Single-residue replacements in a nanobody designed against signal recognition particle 19 kDa protein

The target was the signal recognition particle 19 kDa protein from Thermoprotei.

Target sequence: MSRDYKGKKIVIYPQYIDSSIPRSRGRRIPRNIAIPKPRIEEIIEAAEELGLNPKYEESAYPKHWWIKGRIVVDKVGSKLNTLKLIAQKIKDLRK

Starting nanobody, numbered sequentially along the chain: QVQLVESGGGLVQPGGSLRLSCAASGFTFSDYLMTWVRQAPGKGPEWIAVIYGRIVLIRTDSTKGRFTISRDNAKNTLYLQMTSLKPEDTALYYCAKLDTDGGRLYIDYRGPGTQVTVSS

Modelled complex:
């Protein structure tokens, strides 16, 4: 598979854009661009409004009353750029 | 008070269809992830599908193509359209309001469930 095809989407975890935690705990963007304690619902809504086709990929179908997974969105420019856009959109939606 | 009340279950023959409904109250329905989860006796829960707004986020493989999750935010109602029912679909079907933690989806509230029995 070509790198261009595989580079069309990114995985987003809430910690990547969370201003309440340090980079050592998983933040991937500058704190002043990030947003405190983002929720999965907010990431999904922001990505949908940006036209980034959000999906939730579960890691397994466990027989539990909870599911573990991750959000996948279309990439806009770099991975870093996409994370920044989503964080800013969440800031706008919280206003 | 959050309330979720399922209906539409019953006894149906293999190959049959049912439409489950879940009436929701006590919260802003449109703000939350919702799911249908089923549990057969002696088995763990199976998450059928997860929906937010009009976006279906998860569909389990065992019911994909046969079961369709949908919601009507104006009526505060979640639906599960079931077709091509099989004996292995026999279970108690729960409607659930979800919350999130660290990338996990977990059940915040669920209804008492509606029984679906597929038997000839």
């Amino acid at each position: 598979m070509s790198r261009d095809y595989k580079g069309k989407k990114i995985v987003i975890y809430p910690q990547y854009i969370d201003s309440s935690i340090p980079r050592s705990r998983g933040r991937r963007i500058p704190r002043n661009i990030a947003i405190p304690k983002p929720r999965i619902e907010e990431i999904i809504e922001a990505a949908e409004e940006l036209g980034l086709n959000p999906k939730y990929e579960e890691s397994a179908y466990p027989k539990h009353w909870w599911i573990k997974g991750r959000i996948v969105v279309d990439k806009v420019g770099s991975k870093l750029n996409t994370l920044k856009l989503i964080a800013q959109k969440i800031k706008d939606l919280r206003k | 008070q959050v309330q979720l009340v399922e209906s539409g279950g019953g006894l149906v023959q293999p190959g049959g269809s049912l439409r489950l409904s879940c009436a929701a109250s006590g919260f802003t329905f449109s703000d939350y992830l919702m799911t249908w989860v089923r549990q057969a006796p002696g088995k763990g829960p199976e998450w059928i599908a997860v929906i937010y707004g009009r976006i279906v986020l998860i569909r389990t493989d065992s019911t994909k193509g046969r079961f369709t999750i949908s919601r009507d935010n104006a009526k505060n109602t979640l639906y599960l359209q079931m077709t091509s029912l099989k004996p292995e679909d026999t279970a108690l079907y729960y409607c659930a309001k979800l919350d999130t933690d660290g990338g996990r989806l977990y059940i915040d509230y669920r209804g008492p469930g509606t029984q679906v029995t597929v038997s000839s």

All structures and binding outcomes described here were predicted by computation, not measured.

Trial 1. R104L replaced binder Arg104 in CDR3, which lay against target Trp66 and Lys68. The replacement was predicted to be neutral and was not kept. Leucine touched the same residues, while binder Tyr106 lost contact with target Trp66. In this setting, the arginine's charge apparently offered no net advantage over a hydrocarbon side chain.

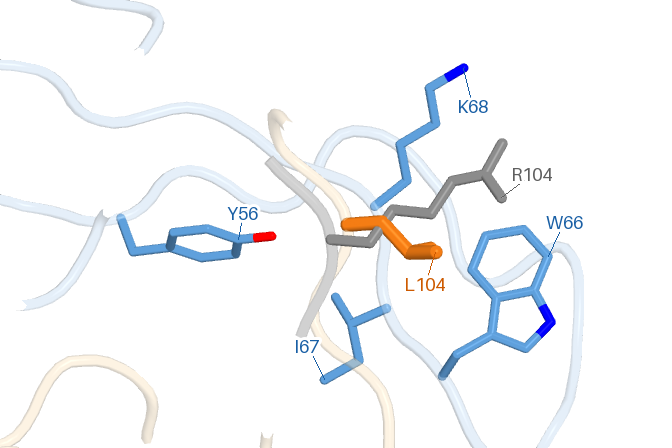
R104L with target Tyr56, Trp66, Ile67 and Lys68, showing the old side chain in gray, the new one in orange and target residues in blue. These views use one predicted model apiece and draw its polar contacts as dashes; the description keeps to bonds found in a majority of the models.

Trial 2. I58Y changed binder Ile58 in CDR2, which contacted target Tyr56, Glu58 and Ile67. Computed binding went up sharply, and the variant became the best design so far. Tyrosine itself touched only target Glu58, but its neighbors gained contacts. The backbone of binder Val56 hydrogen-bonded to target Lys55, and binder Leu57 met target Pro54 and formed a main-chain hydrogen bond with target Tyr56. The benefit probably came from better seating of CDR2 along this target strand.

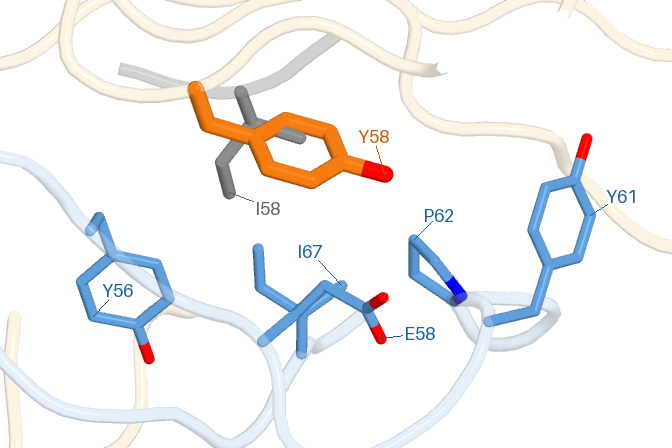
I58Y with target Tyr56, Glu58, Tyr61, Pro62 and Ile67.

Trial 3. L105T altered binder Leu105 in CDR3, which rested on target Tyr56 and Ile67 and shared a backbone hydrogen bond with the latter. It was predicted to impair binding severely, and leucine was retained. No reliable bound arrangement emerged. Threonine, shorter and more polar, may have been unable to cover this hydrophobic surface.

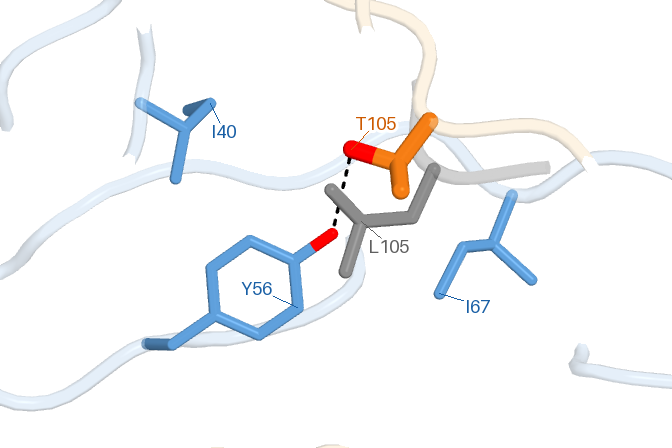
L105T with target Ile40, Tyr56 and Ile67.

Trial 4. R104L was made in the design carrying I58Y, where binder Arg104 touched target Trp66. The variant was far superior by the score and became the best design so far, carrying I58Y/R104L forward. Leucine now lay against target Tyr13 and Lys68. Binder Leu33 reached target Ile44 and binder Gln39 hydrogen-bonded to target Trp65, although some framework interactions with the target loop were lost, including hydrogen bonds to its Tyr61 and His64. Leucine plausibly suited the tyrosine ring and the hydrocarbon stem of the lysine. The contrast with trial 1 showed that its predicted benefit depended on binder Tyr58.

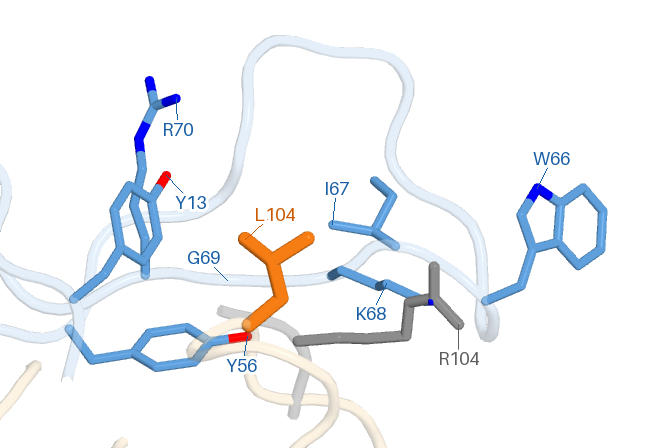
R104L with target Tyr13, Tyr56 and Trp66 through Arg70.

Trial 5. I55V shortened binder Ile55 in CDR2, which touched Ile44 and Glu48 on a target helix. Computed binding went down, and the replacement was dropped. Valine kept the contact with target Glu48 but no longer reached target Ile44, suggesting that isoleucine's extra carbon supplied useful hydrophobic packing.

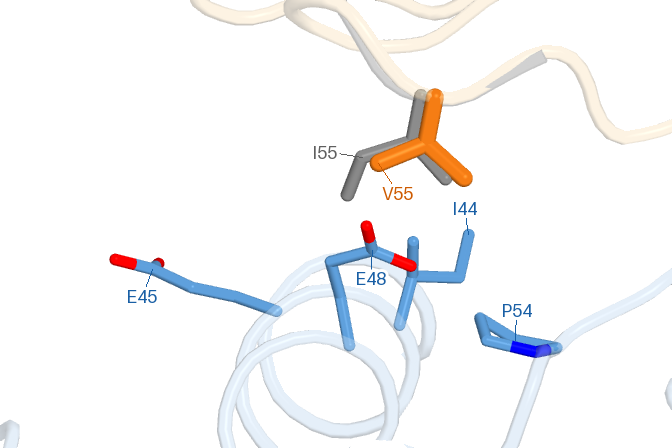
I55V with target Ile44, Glu45, Glu48 and Pro54.

Trial 6. Y52R replaced binder Tyr52 in CDR2, which lay across target Glu41 and Glu45 and hydrogen-bonded to the latter. The change was predicted to be strongly deleterious and was not kept. The nanobody could not be placed with confidence. Although arginine complements glutamate in charge, the flat ring and hydroxyl of tyrosine may have mattered more on this helix.

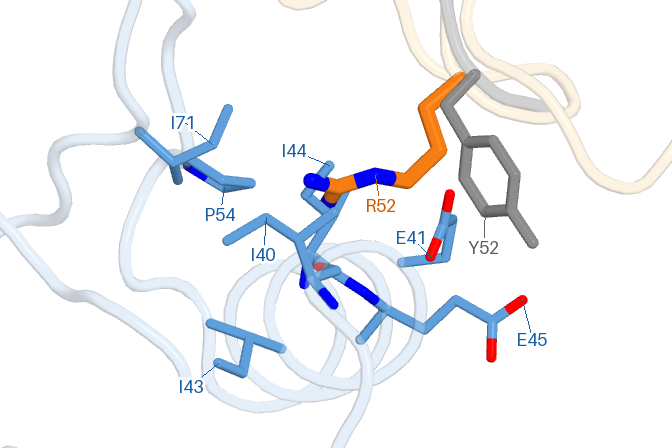
Y52R laid onto the earlier design's pose, with target Ile40, Glu41, Ile44 and Glu45.

Trial 7. L105W enlarged binder Leu105, which now contacted target Tyr56 and Ile71 and made a main-chain hydrogen bond with target Gly69. By the score, the variant was far inferior to the best design so far, and it was discarded. Its binding geometry was uncertain. The indole was probably too bulky for the space beside these two strand residues.

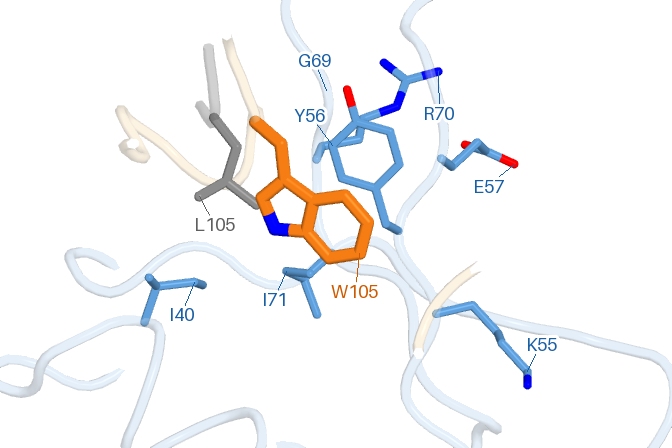
L105W laid onto the earlier design's pose, with target Ile40, Tyr56, Gly69 and Ile71.

Trial 8. L105H put histidine in place of the same binder leucine, next to target Tyr56 and Ile71. Computed binding went down steeply, so leucine stayed. No dependable complex was obtained. A rigid, polar ring presumably matched this largely nonpolar site poorly.

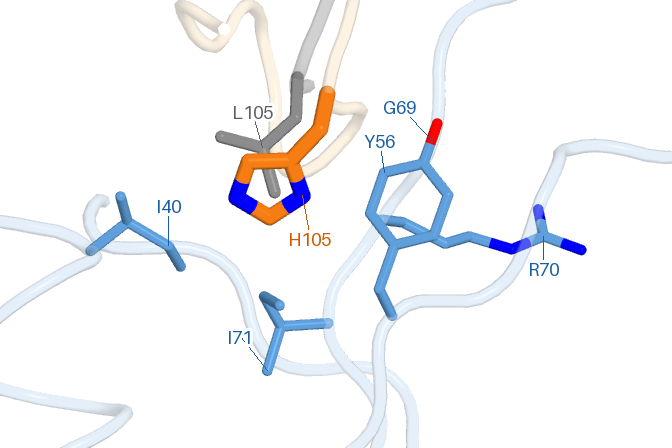
L105H laid onto the earlier design's pose, with target Ile40, Tyr56, Gly69 and Ile71.

Trial 9. V50Y changed binder Val50 in CDR2, which touched target Tyr56. It was predicted to impair binding greatly and was not adopted. The bound orientation was left unresolved. Binder Trp47, Leu57, Tyr58 and Leu105 already surrounded the same target tyrosine, so another ring may have overcrowded the cluster.

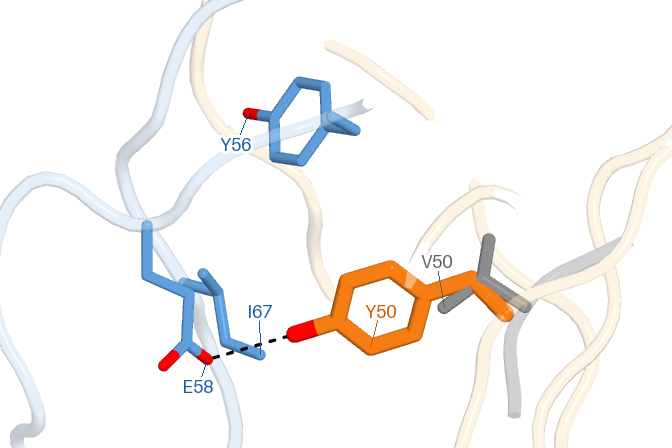
V50Y with target Tyr56, Glu58 and Ile67.

Trial 10. G103S added a side chain to binder Gly103 in CDR3, which only grazed target Tyr13, Pro14 and Gly69. This was predicted to be highly deleterious, and glycine was retained. The serine residue formed hydrogen bonds with target Tyr56 and Gly69, and binder Trp47 rearranged its contacts. However, binder Leu33 lost target Ile44, and binder Gln39 lost its hydrogen bond to target Trp65. The new local bonds seemingly came at the expense of the wider fit.

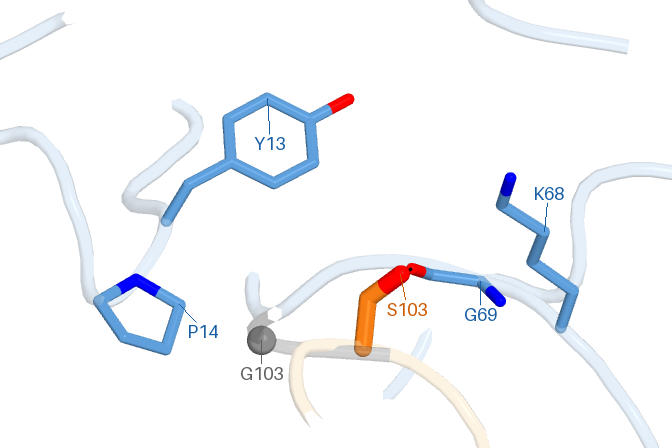
G103S with target Tyr13, Pro14, Lys68 and Gly69.

Trial 11. L33K introduced a positive charge at binder Leu33 in CDR1, which contacted target Glu41 and Ile44. The variant was far inferior by the score and was set aside. The prediction gave no trustworthy placement. Any attraction to the glutamate may have been outweighed by putting a charged group beside the hydrophobic isoleucine.

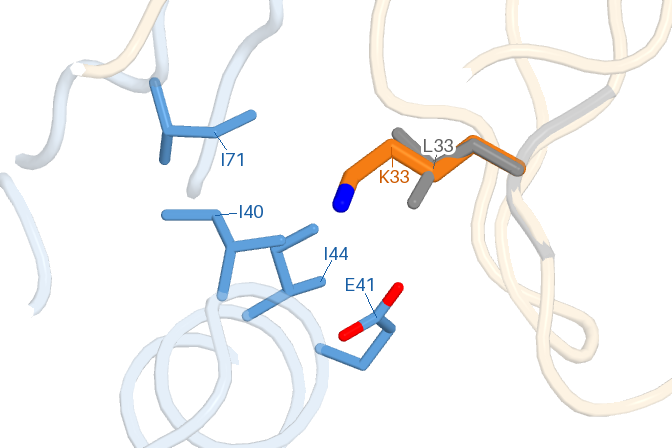
L33K laid onto the earlier design's pose, with target Ile40, Glu41, Ile44 and Ile71.

Trial 12. T100S removed a methyl group from binder Thr100 in CDR3, which sat against target Ile40. Computed binding went down by a large margin, and threonine was kept. Serine still touched target Ile40 and added a hydrogen bond to target Glu41, but the nanobody shifted, and its Leu33 and Gln39 lost the same interactions as in trial 10. Threonine's branched side chain may have helped hold the loop in position.

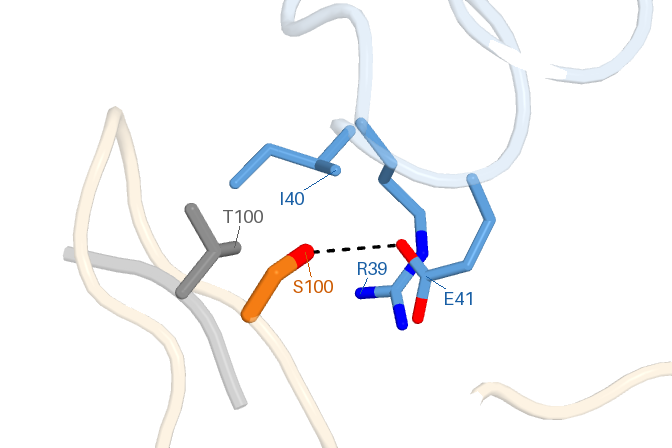
T100S with target Arg39, Ile40 and Glu41.

Trial 13. Y58G removed the side chain of binder Tyr58, which in the best design so far leaned on target Tyr56. The replacement was predicted to impair binding and was not carried forward. Glycine made only marginal contact with target Tyr56 and Trp65. Binder Val37 and Gln39 also lost interactions with target Trp65, as did binder Pro45 with target Lys63. The ring therefore appeared to support the interface beyond its immediate neighbors.

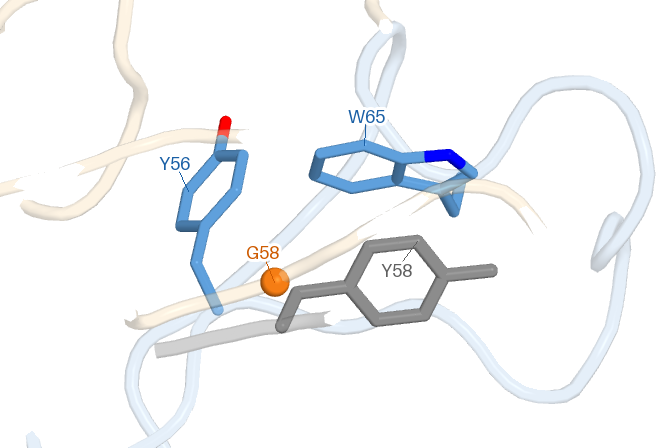
Y58G with target Tyr56 and Trp65.

Trial 14. L104S replaced binder Leu104, which lay against target Tyr13 and Lys68. The result was inferior by the score, and leucine remained. Serine touched target Lys68 but not Tyr13, and binder Gln39 and Trp47 no longer packed against target Trp65. A small polar side chain probably lacked the reach and nonpolar surface to engage the tyrosine.

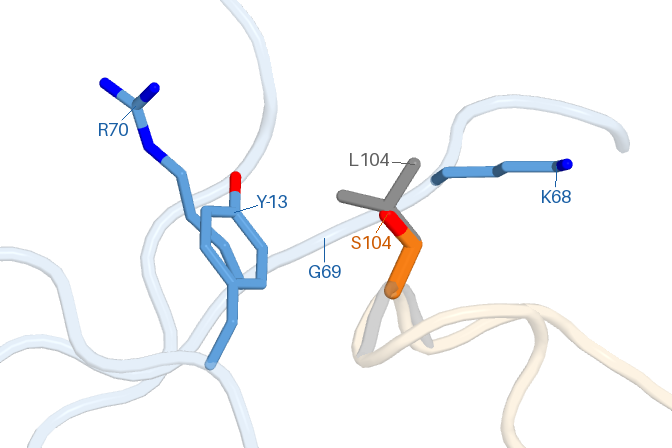
L104S with target Tyr13, Lys68, Gly69 and Arg70.

Trial 15. L105N exchanged binder Leu105, in contact with target Tyr56 and Ile71, for an amide of similar size. It was predicted to be severely deleterious and was dropped. No well-defined binding mode was found. Because asparagine roughly resembles leucine in shape, the result pointed to a need for hydrophobicity here.

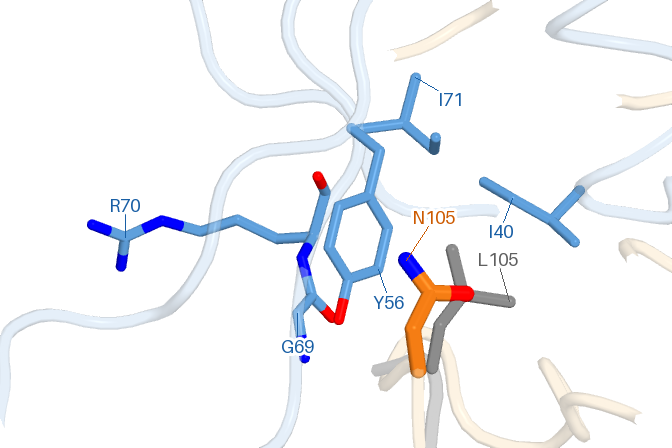
L105N laid onto the earlier design's pose, with target Ile40, Tyr56, Gly69 and Ile71.

Trial 16. G103P placed proline at binder Gly103, which lightly brushed target Tyr13, Pro14 and Gly69. Computed binding went down sharply, and the best design so far was unchanged. The complex was too uncertain for contacts to be assigned. Together with the serine result, this suggested that the loop needed glycine's small size or backbone freedom.

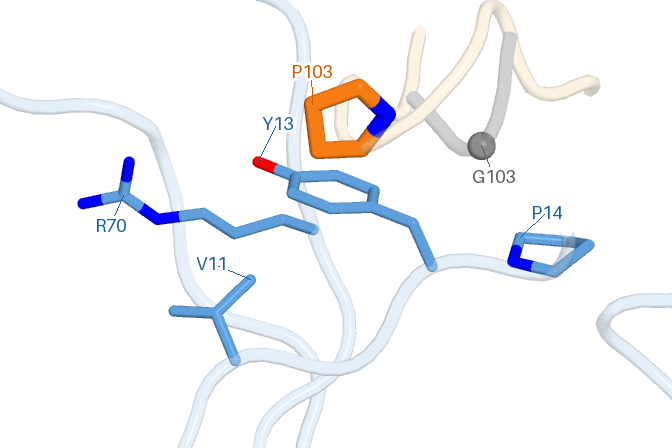
G103P laid onto the earlier design's pose, with target Val11, Tyr13, Pro14 and Arg70.

Trial 17. L105F introduced a phenyl ring at binder Leu105, which touched target Tyr56 and Ile71 and hydrogen-bonded to the backbone of target Gly69. The variant was far inferior by the score and was not kept. Phenylalanine preserved these interactions and also reached target Ile40, but binder Leu33 lost target Glu41 and Ile44, and binder Trp47 lost target His64. The larger side chain may have wedged CDR1 away from the helix, so hydrophobicity alone seemed insufficient.

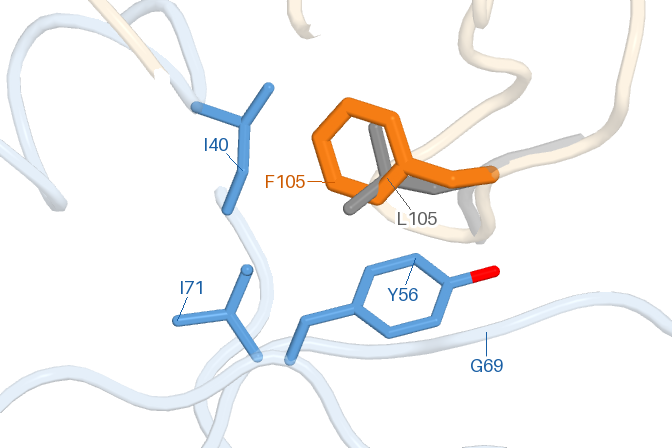
L105F with target Ile40, Tyr56, Gly69 and Ile71.

The best design overall carried I58Y/R104L. It was predicted to bind far better than the starting nanobody, and its interface was modelled with confidence.

Final sequence: QVQLVESGGGLVQPGGSLRLSCAASGFTFSDYLMTWVRQAPGKGPEWIAVIYGRIVLYRTDSTKGRFTISRDNAKNTLYLQMTSLKPEDTALYYCAKLDTDGGLLYIDYRGPGTQVTVSS

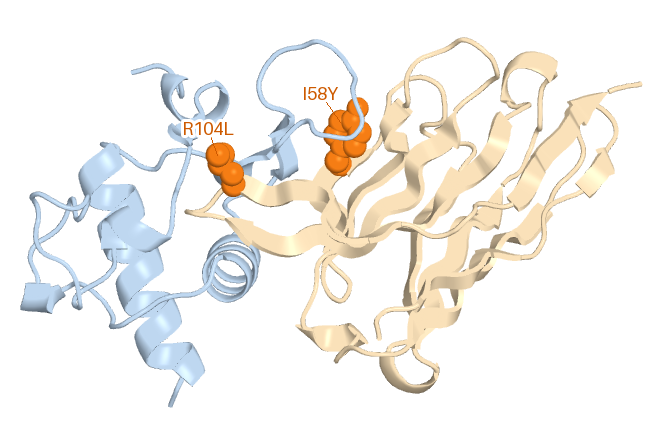
The whole final complex, with the target in pale blue, the binder in pale orange and the I58Y/R104L side chains as orange spheres.

The predictions favored a closely fitted, mostly hydrophobic cluster around target Tyr56. On the binder, this meant compact valine at position 50, tyrosine at 58, backbone pairing through Leu57, and leucine at 105, where every polar or aromatic alternative tried fared much worse. Against the target helix spanning Ile40 to Glu48, they favored aliphatic binder Leu33 and Ile55, hydrogen-bonding Tyr52 and branched Thr100. The binder's CDR3 did best with glycine at 103 and, once Tyr58 was present, leucine at 104. Binder framework residues, including Val37, Gln39, Pro45 and Trp47, enclosed target Trp65, and binder Asp101 formed a salt bridge with target Lys68, although these positions were not varied. The predictions argued against trading packing residues for positive charges near the helix's glutamates, enlarging binder positions 50 or 105, trimming side chains that already fitted, and adding local hydrogen bonds at the cost of contacts elsewhere.